# Binder mutations against a Sulfurimonas CZB domain

A phenylalanine on one of the target's helices is the landmark of this site, and several side chains of the starting binder gather around its ring. The target is a CZB domain-containing protein from Sulfurimonas sp., and the binder is a helical minibinder of 72 residues.

Target sequence: MATSMKVELALFKTDAYSSIFELKESYVYNDHTSCNIGKWYISEGAEYFGHTNAYKNIGEIHKKIHSSITGNLYFIKNDLAFKSENIDSIVQNFKEMEDAADNMFKQLDNIVKEF

Starting binder: NRYDEAKKLAKTLEKEGLPMAYFTFAAAYLKKAKEVGDKDIAEKEFLLNELESMVKKYGDSSMSAILKAVEN

Backbone model:
């Protein structure tokens, strides 16, 4: 179960990058509770791992992953993603996403060890 | 065109310390080229070598999984 969430996290990252390269909206911009990780978090994740510190940390980290890139949707919808003046913002958004994702991979590893 | 603009952005993101951006861009290109039977063998080989090098350099499990999917 936790291994499949690591796969979902890897897919999330690739879908976030592909969204801006293709100028297409994506599920990555939806509320964090509606994606596969969010669904797992309130179902199997809560049931099997809800007692762990790693699980408690995952909730905030997952929310941060989604929120870090929300600004990219604005760039996509307004045809601004490839404008040079927006590059610094896009870089910062993805850096925040990657930092949070790295932390989440560690917590998913820890959840397996604590189980 | 949009491809060139997206490639430029992906390379810029890589230079800023986000190698997953360029990896994702290149993997998507290779997957599309495989599906349509693209004959640009030199570019495909170049990008595949770059992806393999990045997997070794970063040891990233996300990159490894994506590369395996592209190679199938």
């Amino acid at each position: 179960m936790a291994t499949s969430m690591k796969v979902e996290l890897a897919l999330f990252k690739t879908d976030a990058y592909s969204s801006i390269f293709e100028l297409k909206e994506s599920y990555v911009y939806n509320d964090h509770t509606s994606c596969n990780i969010g669904k797992w978090y309130i179902s199997e994740g809560a049931e099997y791992f809800g007692h762990t510190n790693a699980y408690k940390n995952i909730g905030e980290i997952h929310k941060k992953i989604h929120s870090s890139i929300t600004g990219n949707l604005y760039f996509i919808k307004n045809d601004l993603a490839f404008k040079s003046e927006n590059i610094d913002s896009i870089v910062q958004n993805f850096k925040e996403m990657e930092d949070a994702a790295d932390n989440m991979f560690k917590q998913l590893d820890n959840i397996v060890k604590e189980f | 065109n949009r491809y060139d603009e997206a490639k430029k952005l992906a390379k810029t993101l890589e230079k800023e310390g986000l190698p997953m951006a360029y990896f994702t861009f290149a993997a998507a290109y290779l997957k599309k080229a495989k599906e349509v039977g693209d004959k640009d063998i030199a570019e495909k080989e170049f990008l595949l070598n770059e992806l393999e090098s990045m997997v070794k350099k970063y040891g990233d499990s996300s990159m490894s999984a994506i590369l395996k999917a592209v190679e199938n």

All structures and outcomes here are computed predictions, and none comes from an experiment. Each trial mutates the running best, initially the starting binder, and is compared with it. Mutations always refer to the binder, and the target's residues, such as the landmark F21, are identified as the target's.

## Trial 1: R2→L + E5→Q + I66→L

In helix 1, R2 forms a salt bridge with target D79 and lies against target L23 and F82, while E5 also touches F82. I66, in helix 4, grazes target T14. The mutations are predicted to be harmless, and the running best stays. All three positions keep their packing but the salt bridge goes, suggesting that this charge pair is dispensable.

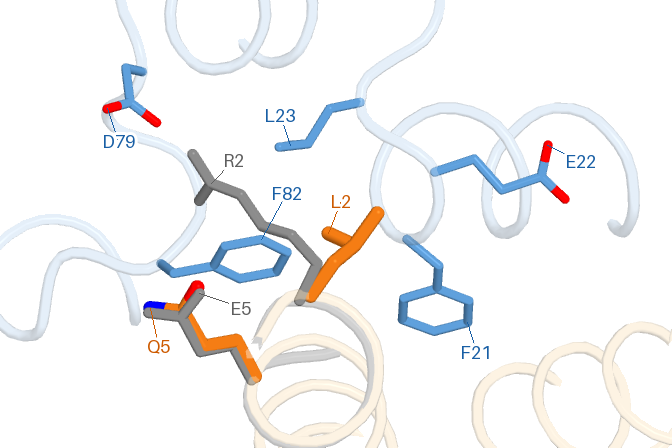
R2→L and E5→Q near target L23, D79 and F82, with old side chains gray, new ones orange and target residues blue. These views use one predicted model apiece and draw its polar contacts as dashes; a bond that most other predictions lack is treated as absent in the text.

## Trial 2: L9→A + A10→Q + L18→W

L9 and A10 of helix 1 both touch target F21, with L9 also reaching I20 and F82. The loop residue L18 rests on target V91, F94, K95 and E98. This variant is predicted to bind far worse and is dropped. It has no reliable pose, so lost packing at position 9 and crowding at 10 or 18 are only possible explanations.

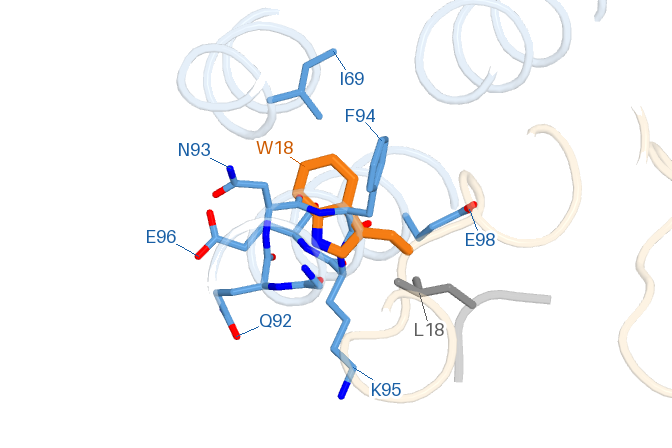
L18→W, overlaid on the earlier design's pose, near target V91, F94, K95 and E98.

## Trial 3: R2→K

This mutation keeps the positive charge of R2, which contacts target L23, D79 and F82. Predicted affinity is about the same, so arginine stays. Lysine retains the salt bridge and the L23 contact while losing F82, a contact that apparently matters little from this position.

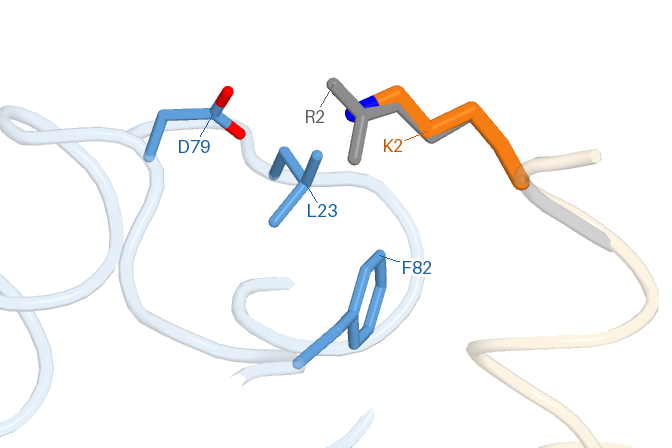
R2→K beside target L23, D79 and F82.

## Trial 4: R2→K + E5→N + A6→G

All three original residues touch target F82. R2 also meets target L23 and D79, and A6 meets target F21. The variant is level by the score and is not kept. K2 now lies against target E22, N5 still touches F82, and G6 only brushes the two rings. The start of helix 1 seems tolerant.

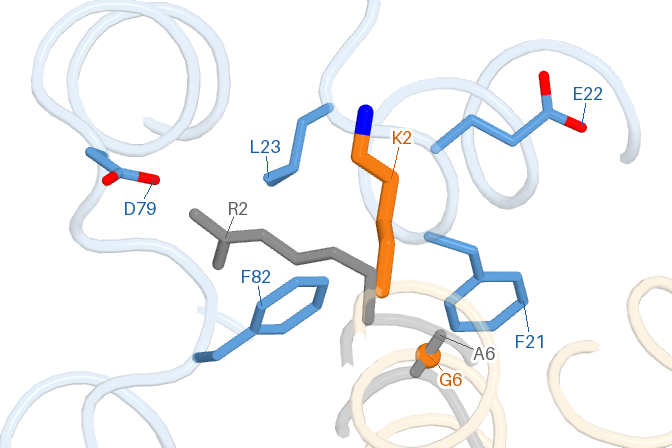
R2→K and A6→G near target F21, E22, D79 and F82.

## Trial 5: L9→I + A21→M + F25→Y

L9 contacts target I20, F21 and F82. In helix 2, A21 sits against target Y17 and F25 against target F21. The combination is predicted to diminish binding sharply and is discarded. No dependable pose emerges. Altered branching, extra bulk or a new hydroxyl could each disturb the fit around the target's rings.

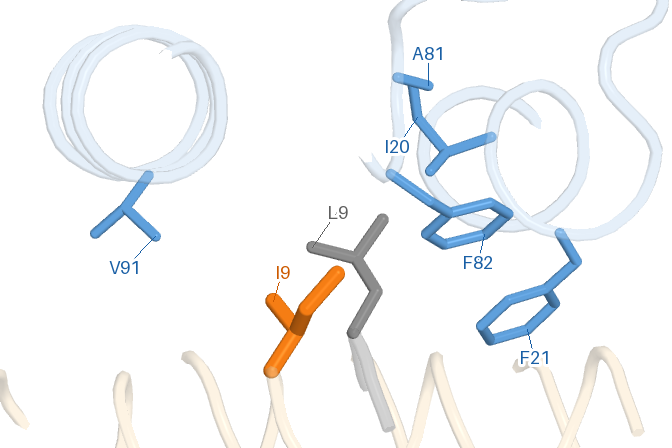
L9→I near target I20, F21 and F82.

## Trial 6: T24→S + A28→S + S61→P

T24, in helix 2, rests on target T14 and Y17. A28, further along that helix, and S61, in helix 4, have no lasting target contact. Together the mutations are predicted to boost binding, and all three enter the running best.

S24 keeps both partners, S28 gains a hydrogen bond to target E22, and P61 makes no steady contact. Binder I66 now reaches target A10 and L11, while binder R2, L9 and L18 lose target L23, I20 and E98, respectively. The new bond may help, as may proline stiffening the start of helix 4, but the credit cannot be divided.

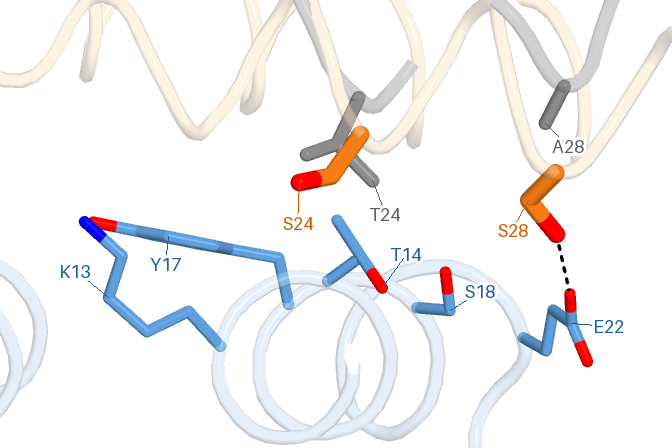
T24→S and A28→S near target T14, Y17 and E22.

## Trial 7: A6→G

The methyl group of A6 lies against target F21 and F82. Removing it is predicted to be harmless, though alanine is retained. Glycine hardly reaches either ring, but binder R2 and L9 regain target L23 and I20, and binder S62 meets target K13. These small gains may offset the loss.

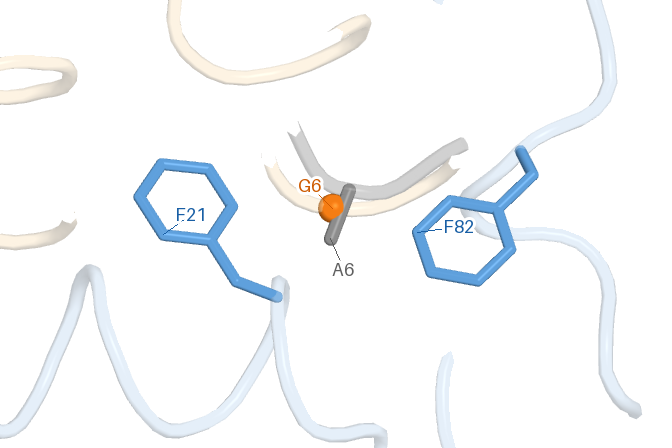
A6→G beside target F21 and F82.

## Trial 8: R2→G + L13→F + M20→R

R2 contacts target D79 and F82. L13, in helix 1, nestles among target F21, I90, V91 and F94, and M20, in helix 2, lies on target Y17. Predicted affinity is much lower, and the running best stands.

G2 loses its contacts, while F13 adds target I20 and I87. R20 leaves Y17 and forms salt bridges with target E98 and D102, but approaches the positive target K13. Binder S28 loses its hydrogen bond, and binder E16 nears the like-charged target D88. The added contacts may not repay the repulsion and lost packing.

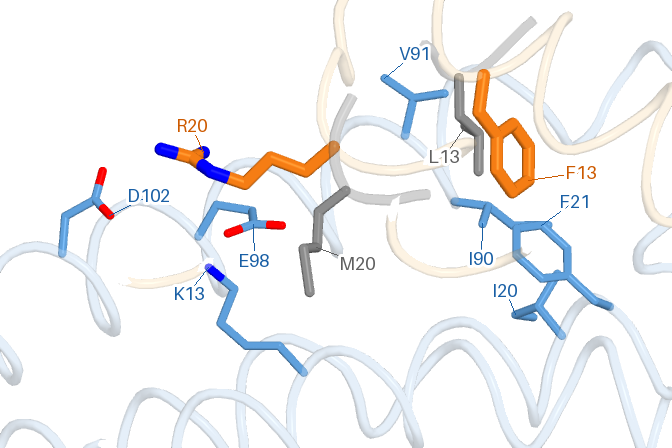
L13→F and M20→R near target K13, F21, V91, E98 and D102.

## Trial 9: K44→I + S62→D + I66→V

K44, in helix 3, has no persistent target contact. In helix 4, S62 touches target A10, and I66 covers target A10, L11 and T14. The variant is inferior by the score and is set aside. I44 remains off the interface, D62 gains target F105 and a salt bridge with target K13, and V66 loses L11. Reduced packing, or the cost of stripping water from aspartate, may outweigh the bridge.

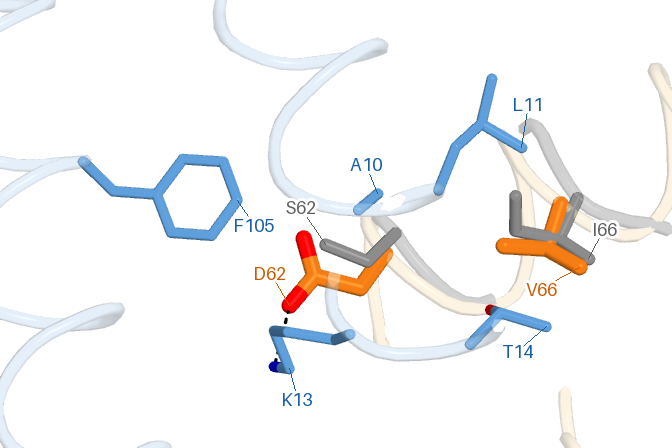
S62→D and I66→V near target A10, L11, K13 and F105.

## Trial 10: M20→N + F25→Y + I66→F

M20 rests on target Y17, F25 on target F21, and I66 on target A10, L11 and T14. The set is predicted to be very harmful and is not adopted.

N20 keeps Y17 and hydrogen-bonds to target E98, Y25 stays on F21, and F66 retains only L11. Binder S28 again loses its bond to target E22. More polar groups beside the target's rings, or a poorly fitting ring at position 66, could be responsible.

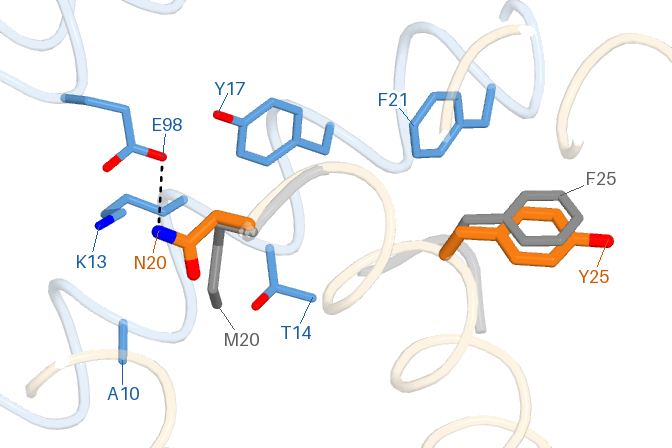
M20→N and F25→Y near target Y17, F21 and E98.

## Trial 11: E16→R

E16, at the end of helix 1, touches target V91 and makes a backbone hydrogen bond to target K95. Reversing its charge leaves predicted affinity essentially unchanged, so glutamate stays. R16 preserves both contacts and pairs with target D88, while binder R2 loses its bridge to target D79. The preserved contacts probably matter more than the charge.

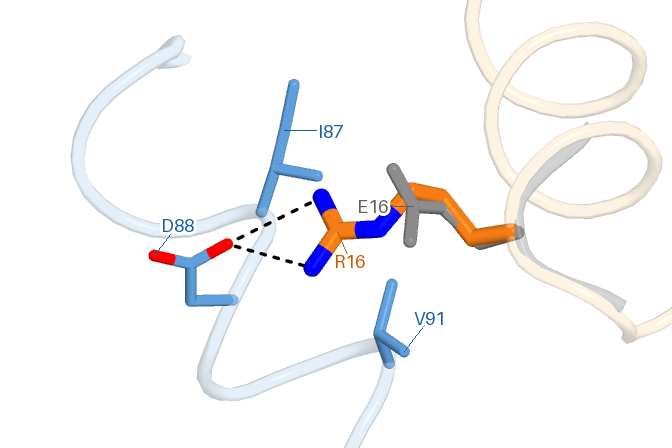
E16→R beside target I87, D88 and V91.

## Trial 12: E5→S + L9→I + S62→G

E5 touches target F82, L9 touches target F21 and F82, and S62 touches target A10. This variant is predicted to bind worse and is left behind.

S5 and I9 keep their partners, but G62 only skims A10. Binder E16 trades its backbone bond to target K95 for a salt bridge, and binder L18 shifts from target V91 toward E98. Isoleucine's branching may reposition helix 1, or glycine may loosen helix 4.

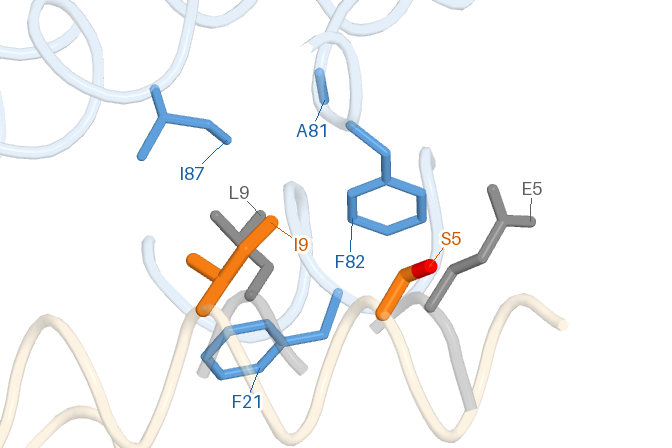
L9→I and E5→S near target F21, F82 and I87.

## Trial 13: L13→M

L13 occupies the hydrophobic patch formed by target F21, I90, V91 and F94. Methionine is predicted to be harmless here, and leucine remains. M13 gives up V91 and gains target Y17, suggesting that a flexible nonpolar chain of similar size fills the space equally well.

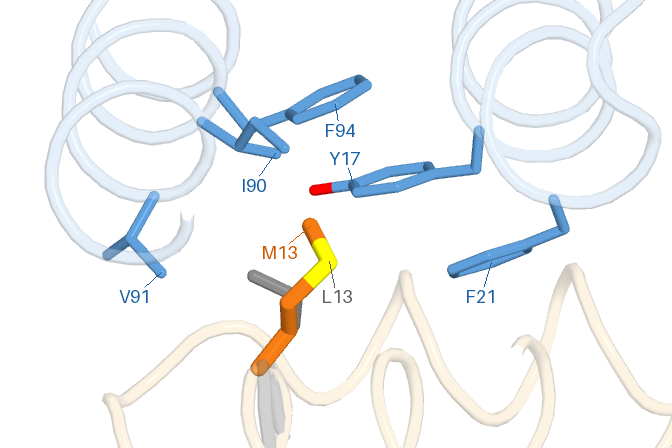
L13→M among target Y17, F21, I90, V91 and F94.

## Trial 14: F25→M

The ring of F25 lies against target F21. The variant is predicted to bind about as well, and the running best is unchanged. M25 maintains the contact, while binder A21 gains target F21 and binder R2 regains target L23. Nonpolar contact seems sufficient here without an aromatic ring.

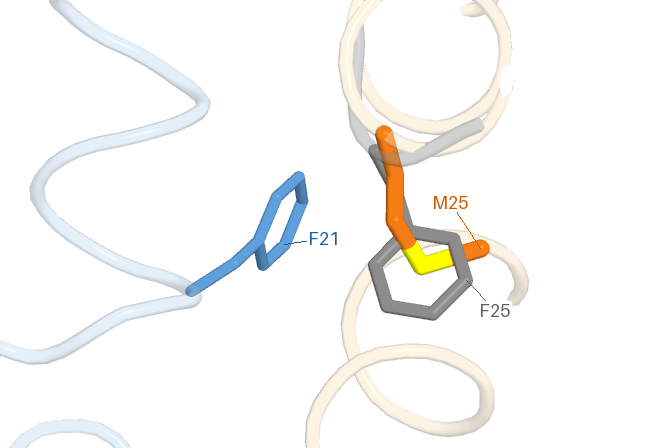
F25→M beside target F21.

## Trial 15: A10→M

Binder A10 presents a methyl group to target F21. The longer side chain makes no clear difference to predicted binding and is not carried forward. M10 touches F21, as does binder S28 now, but binder L9 and L13 lose that ring. Methionine appears to redistribute the packing without improving it.

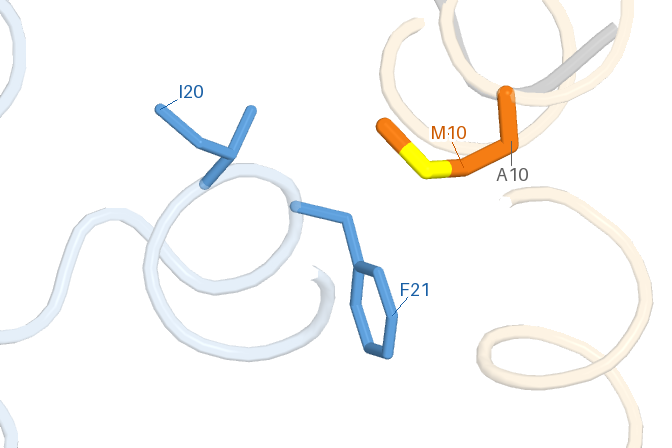
A10→M near target I20 and F21.

## Trial 16: A21→T

Binder A21 sits against target Y17. This single mutation is predicted to diminish binding greatly, so alanine stays. T21 still touches Y17, but binder L13 loses target F21 and binder I66 loses target L11. The position probably has little spare room, so a branched, polar side chain unsettles the wider interface. Tight space would also fit trial 5, which includes methionine here.

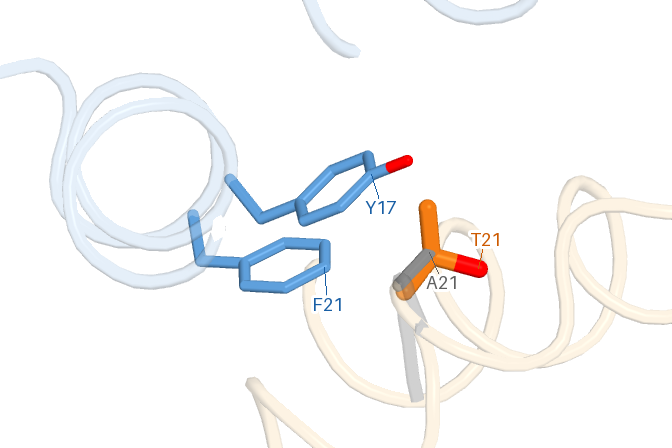
A21→T beside target Y17 and F21.

## Trial 17: A65→I

A65, in helix 4, makes no sustained contact with the target. Isoleucine is predicted to be helpful and joins the running best. I65 reaches target K6, V7 and A10. Binder S62 gains target K13, while binder D60 comes near the like-charged target E98. The larger side chain likely covers nonpolar surface that alanine cannot reach, outweighing any repulsion.

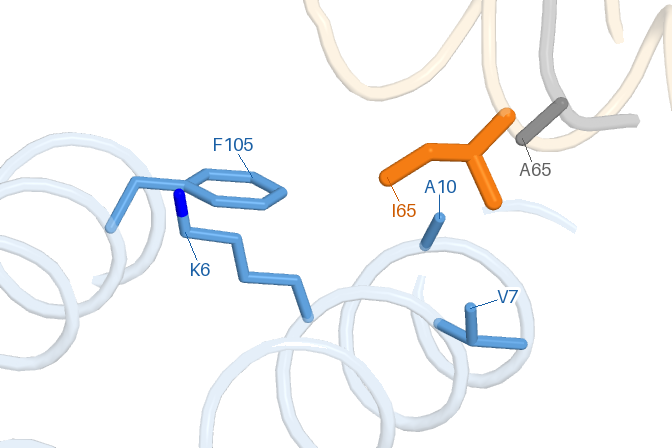
A65→I near target K6, V7, A10 and F105.

## The resulting design

The overall best carries T24→S + A28→S + S61→P + A65→I. It is predicted to bind far better than the starting binder, and its interface is modelled with confidence.

Final binder: NRYDEAKKLAKTLEKEGLPMAYFSFAASYLKKAKEVGDKDIAEKEFLLNELESMVKKYGDPSMSIILKAVEN

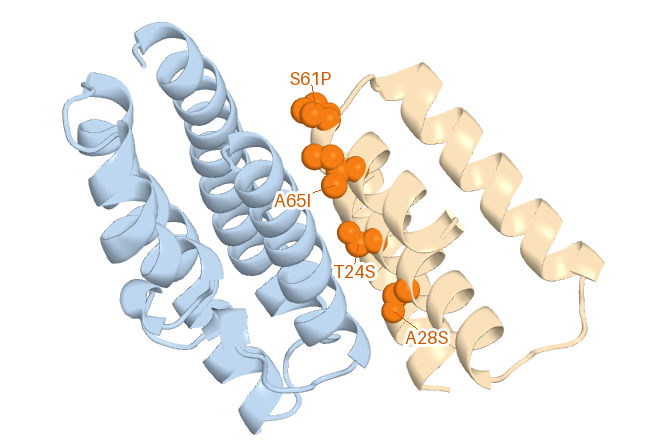
The whole final complex, with the target pale blue, the binder pale orange and side chains that differ from the start as orange spheres.

## What this target wants

The predictions favor a nonpolar cluster around target F21 and the neighboring F82, V91 and F94, supplied by binder L9, L13, L18 and F25. Methionine also serves at 13 or 25. Against target Y17, they favor M20 and the small A21. On helix 4, I65 and I66 cover target K6, V7, A10, L11 and T14. S24, S28 and P61 are favored as a group, with S28 hydrogen-bonding to target E22.

The clearest mutation to avoid is threonine at binder position 21. Replacing L9, M20 or S62, or placing tyrosine at 25, also accompanies lower predicted affinity, though only in combination with other mutations. Binder positions 2, 5, 6 and 16 tolerate some variation, and no variant that adds a salt bridge at position 16, 20 or 62 is predicted to bind better. Overall, the predictions favor well-fitted nonpolar packing over added charge.